# Antibody contacts on a bacterial biotin attachment protein

An arginine stands out on this face of a bacterial biotin attachment protein, where it lends a positive charge to a site otherwise rich in prolines, valines and other nonpolar residues. The binder is an antibody Fv. Every structure and effect described here comes from computation, and none has experimental confirmation.

Target sequence: MAEFTMVLPQYGMGMQDGEIVRWLKQPGDAVEEGENLVEVEAAKTTVEVPSPVSGTLLRIIAGEGETIDVREPIAVIETG

Starting design: VH: QVQLQQPGAELVKPGASVKLSCKASGYTFTKYPMHWVKQRPGHGLEWIGEINPKNGETNYNEKIQKKATLTADKSSSTAFMQLSSLTSEDSAVYYCARDLYEFIMDVWGAGTTVTVSS VL: DILLTQSPAILSVSPGERVSFSCRASQSTNRYLHWYQQRTNGSPRLLIKYDNILQSGIPSRFSGSGSGTDFTLSINSVESEDIANYYCQQDDGLTATFGSGTKLEIK

Numbering is sequential along each chain, not by an antibody scheme. Binder residues are marked heavy or light, and all others belong to the target. Each round edits the reference, the best design so far, and is compared with it.

## The charged flanks and the nonpolar center

Round 1 changes E to D at heavy position 57, R to Y at light 31 and Q to E at light 55. Predicted binding is essentially unaffected, and the reference stays. Light Y31 rests against R71, replacing a clash of positive charges, and light D91 gains a salt bridge to that arginine. However, light E55 trades a hydrogen bond with E33 for a like-charge encounter, so the effects may cancel. Heavy 57 remains peripheral.

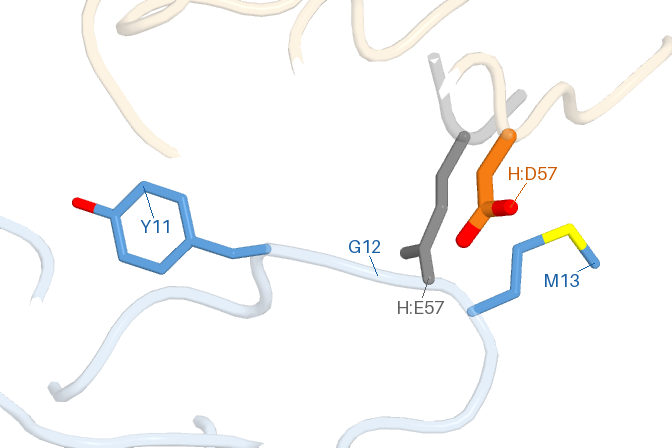
Heavy E to D at position 57 near Y11, G12 and M13, with the old side chain gray, the new one orange and target residues blue. Each close-up shows one of several predicted models, with close polar atoms joined by dashes; the text follows the consensus of the predictions, so the two can differ.

Round 2 introduces Y to D at heavy position 101, Y to F at light 32 and I to L at light 53. The variant's predicted affinity sinks below the reference, and it cannot be placed reliably on the target. Heavy Y101 lies against M6, V7, P9 and P52 and hydrogen-bonds to the V7 backbone. A small, charged aspartate seems a poor substitute there, although the edits at the light contacts near F4 and V53 may contribute.

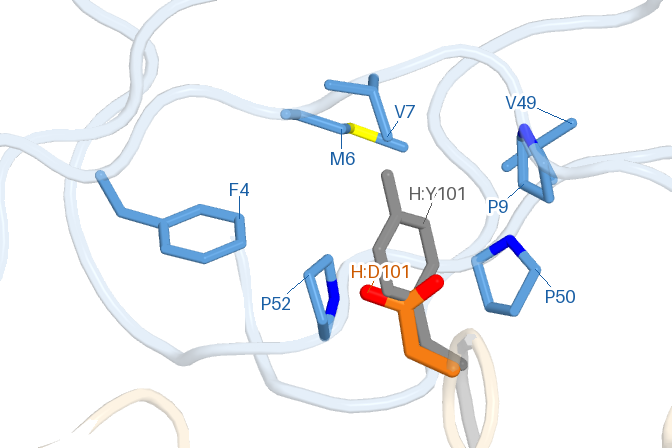
Heavy Y to D at position 101, overlaid on the earlier pose, among F4, M6, V7, P9 and P52.

For round 3, consider E to L at heavy position 102, R to Y at light 31 and Y to F at light 32. Predicted affinity is raised, and this becomes the reference. Heavy 102 gives up a salt bridge to R71 and a hydrogen bond to the Q10 backbone, but its leucine packs against P9 and R71. Light Y31 again covers R71, light D91 pairs with it, and light F32 keeps the F4 contact. Leucine plausibly suits the proline better than a carboxylate does.

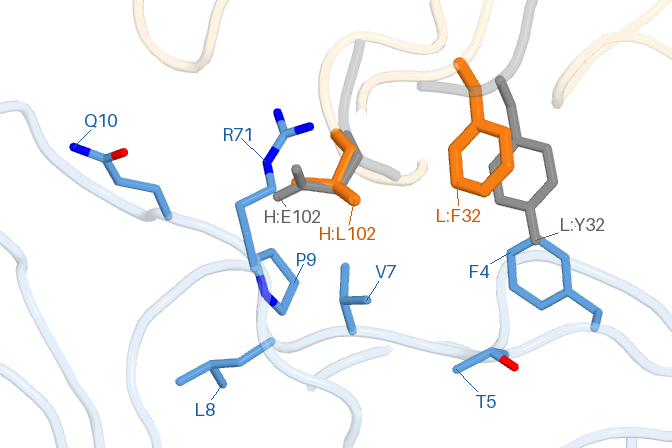
Heavy E to L at position 102 and light Y to F at position 32, with F4, P9, Q10 and R71.

Round 4 changes D to E at both heavy position 106 and light 91. The model says this greatly strengthens the interface, and both edits are carried forward. Light E91 preserves the R71 salt bridge with a longer arm, while heavy 106 no longer sits close to the like-charged E33. Heavy L100 gains P50 and P52, and heavy Y101 gains F4, suggesting a better-seated loop.

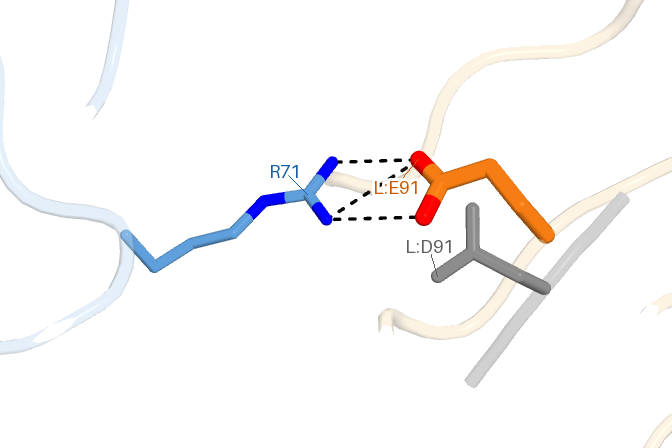
Light D to E at position 91 beside R71.

## The patch around F4, P9 and P52

If round 5 edits the binder by L to F at heavy position 102 and F to Y at light 32, it is expected to bind less strongly. The reference stands. Light Y32 adds hydrogen bonds to the T5 and V7 backbone, and heavy F102 touches P52 as well as P9. Yet heavy L100 loses P52, and heavy K31 loses its bonds to G34 and N36. The added bulk may displace existing contacts.

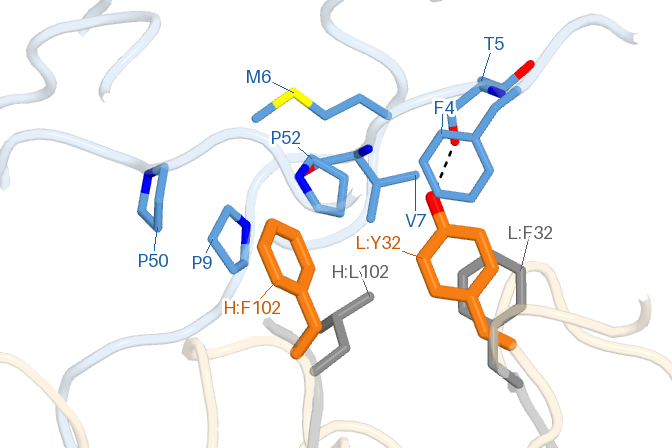
Heavy L to F at position 102 and light F to Y at position 32, with F4, T5, V7, P9 and P52.

In round 6, the binder with Y to F at heavy position 101, N to Y at light 30 and L to R at light 94 is predicted to underperform the reference badly. No dependable pose emerges. Phenylalanine lacks the hydroxyl that presumably bonds to V7, arginine replaces a leucine lying against Q10 and M13, and tyrosine adds bulk near R71. Their effects cannot be separated.

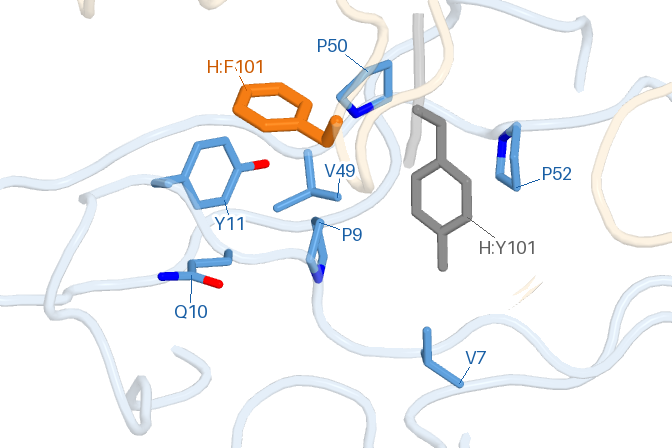
Heavy Y to F at position 101 near V7, P9, V49 and P52.

## The E33 edge and the periphery

Round 7 makes L to V at heavy position 100, Y to F at light 31 and K to R at light 49. Predicted binding suffers greatly. Light F31 still meets R71, and light R49 still forms a salt bridge with E33. The clearest difference is at heavy 100, where leucine spans E33, P50 and P52 but valine reaches only P50. It is probably too short.

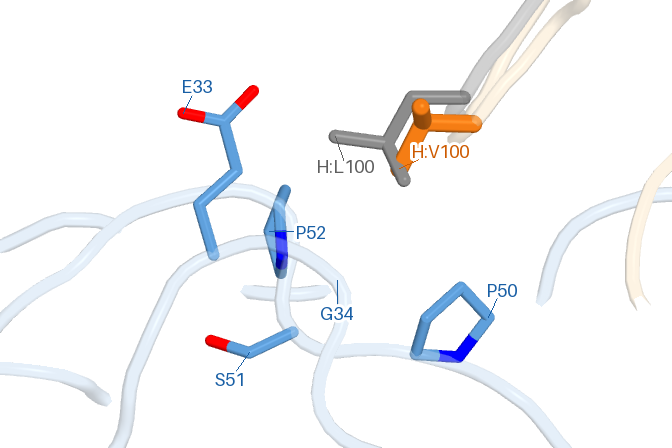
Heavy L to V at position 100 near E33, P50 and P52.

Round 8 combines E to D at heavy position 57, I to A at heavy 104 and T to D at light 29. The variant's predicted affinity rises far above the reference, which it replaces. None of the new residues touches the target steadily. Heavy L100 gains G34 and heavy K31 loses N36, but the contacts do not explain a gain this large.

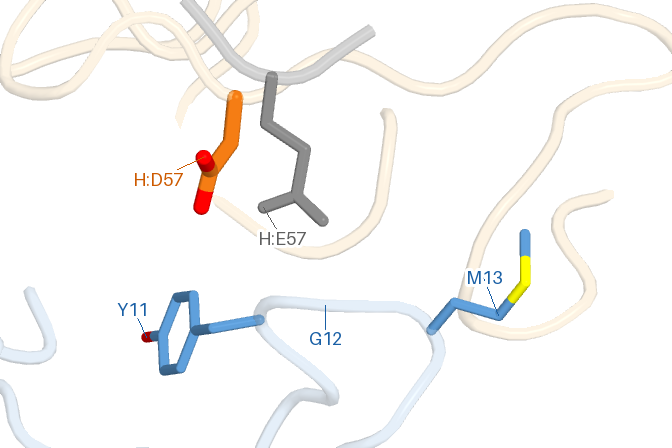
Heavy E to D at position 57 near Y11, G12 and M13.

For round 9, consider L to G at heavy position 100, E to Y at heavy 106 and Y to K at light 31. Predicted affinity is sharply lowered. Glycine abandons the packing against E33, G34 and P52 and only grazes P50. Light K31 loses the ring contact with R71 and brings back a positive charge. Heavy E106 lies near E33 again in the reference, and removing its charge evidently does not compensate.

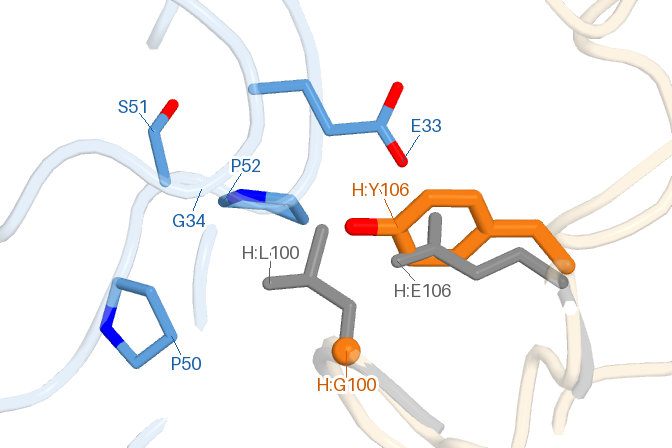
Heavy L to G at position 100 and E to Y at position 106, with E33, G34, P50 and P52.

Round 10 reverts L to E at heavy position 102 and E to D at heavy 106. The model says this greatly weakens the interface. Heavy E102 keeps P9 and regains the R71 salt bridge, and heavy 106 stays near E33, but heavy L100 loses G34, P50 and P52. The ion pair appears to be worth less than that packing.

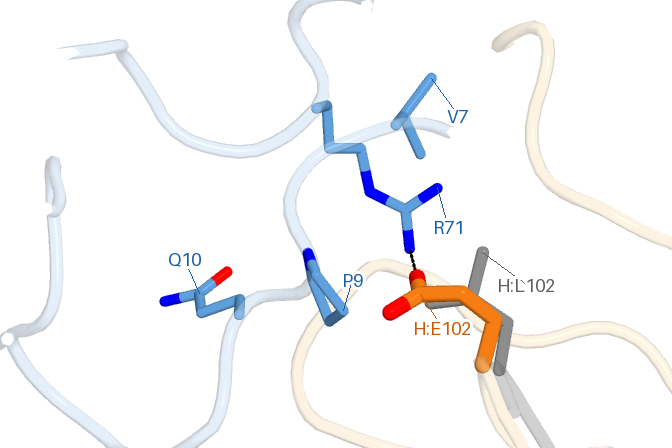
Heavy L to E at position 102 near P9, Q10 and R71.

## The surface from V7 to R71

If round 11 edits the heavy chain by Y to D at position 32 and Y to F at position 101, the antibody is predicted to bind less strongly. Heavy 32 loses only a glancing contact with G34. Heavy F101 keeps P9, V49 and P52 and swaps F4 for M6, but the V7 hydrogen bond disappears, pointing to a role for the tyrosine hydroxyl.

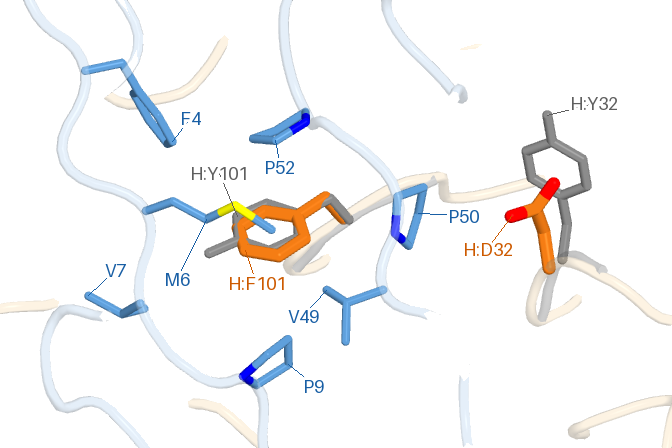
Heavy Y to F at position 101 and Y to D at position 32, with F4, M6, V7, P9 and P52.

In round 12, the binder with Y to F at heavy position 101, L to I at heavy 102 and I to T at light 53 is predicted to underperform the reference. The V7 bond is again missing, while heavy I102 retains P9. Light T53, smaller and more polar, only brushes F4 and V53, where isoleucine packs against both.

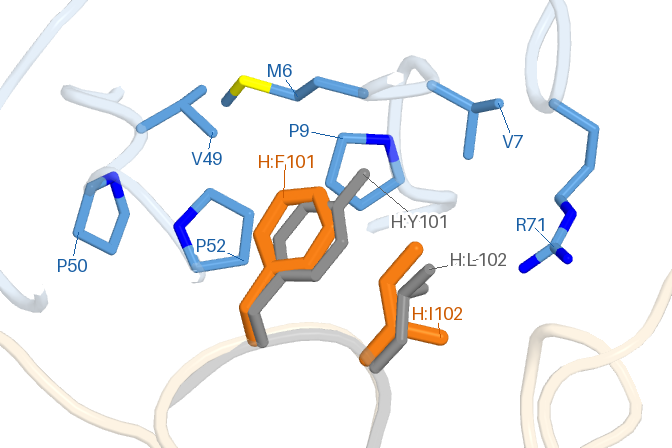
Heavy Y to F at position 101 and L to I at position 102, with M6, V7, P9 and P52.

Round 13 changes L to R at heavy position 102 and F to W at light 32. Predicted binding suffers heavily. The two positions still meet P9 and F4 respectively, so the contacts offer no explanation. A positive charge near R71 or an oversized ring could be responsible.

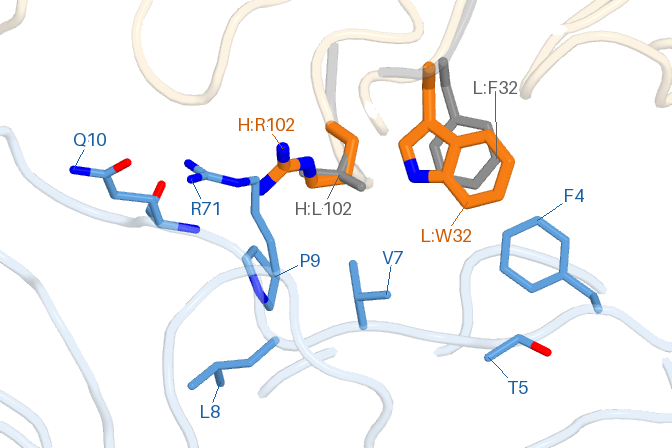
Heavy L to R at position 102 and light F to W at position 32, with F4, P9 and R71.

Round 14 pairs L to E at heavy position 102 with E to D at light 91. The variant's predicted affinity sinks far below the reference, and its placement is uncertain. The edits put a charge where leucine meets P9 and shorten the acid paired with R71. Either could unsettle the interface.

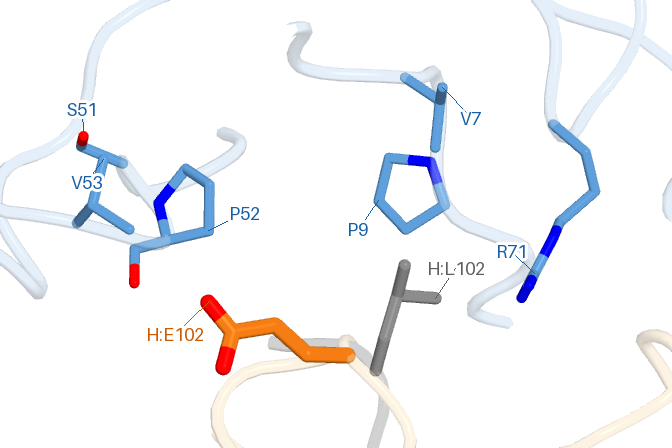
Heavy L to E at position 102 near V7, P9 and R71.

For round 15, consider L to I at heavy position 102, F to D at light 32 and I to L at light 53. Predicted affinity is greatly lowered. Heavy I102 leaves P9, light D32 leaves F4 and merely skims R71, and light L53 keeps F4 but loses V53. Light Y50 also loses V53, suggesting that the nonpolar patch loosens as a whole.

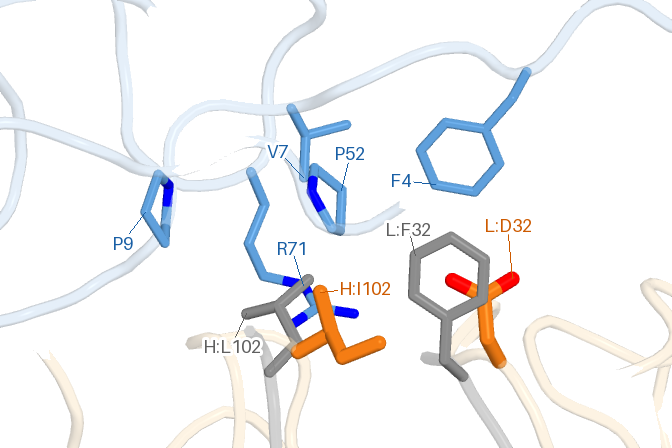
Heavy L to I at position 102 and light F to D at position 32, with F4, P9, P52 and R71.

## What the target asks of a binder

The best design is the round 8 variant, which carries the edits of rounds 3, 4 and 8. Its modelled interface is confident, and its predicted binding far exceeds that of the starting design.

Final design: VH: QVQLQQPGAELVKPGASVKLSCKASGYTFTKYPMHWVKQRPGHGLEWIGEINPKNGDTNYNEKIQKKATLTADKSSSTAFMQLSSLTSEDSAVYYCARDLYLFAMEVWGAGTTVTVSS VL: DILLTQSPAILSVSPGERVSFSCRASQSDNYFLHWYQQRTNGSPRLLIKYDNILQSGIPSRFSGSGSGTDFTLSINSVESEDIANYYCQQEDGLTATFGSGTKLEIK

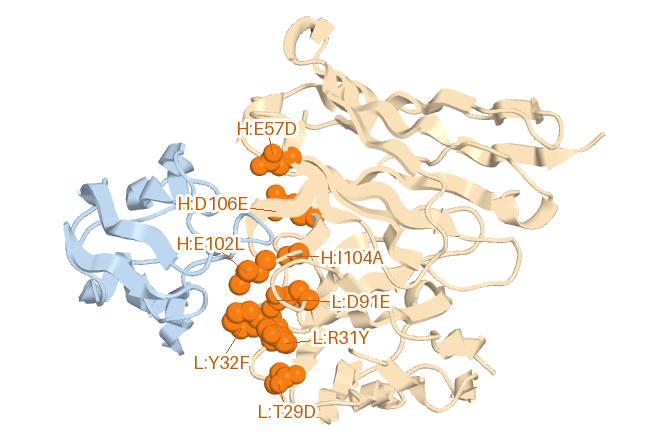
The final complex, with the target pale blue, the binder pale orange and side chains that differ from the start as orange spheres.

Because every round combines edits, preferences at single positions are inferences. The predictions favor a nonpolar core in the third heavy loop: leucine at heavy 100 to span P50 and P52, tyrosine at heavy 101 to pack and bond to the V7 backbone, and leucine at heavy 102 against P9. Light F32, light Y50 and light I53 cover F4 and its surroundings, and light L94 meets M13. Among the charges, they favor tyrosine at light 31 and glutamate at light 91 for R71, and lysine at light 49 for E33.

The predictions disfavor shortening heavy 100, removing the hydroxyl at heavy 101, and placing charge or extra bulk at heavy 102 or light 32. An added salt bridge or hydrogen bond is best avoided when it costs the central packing.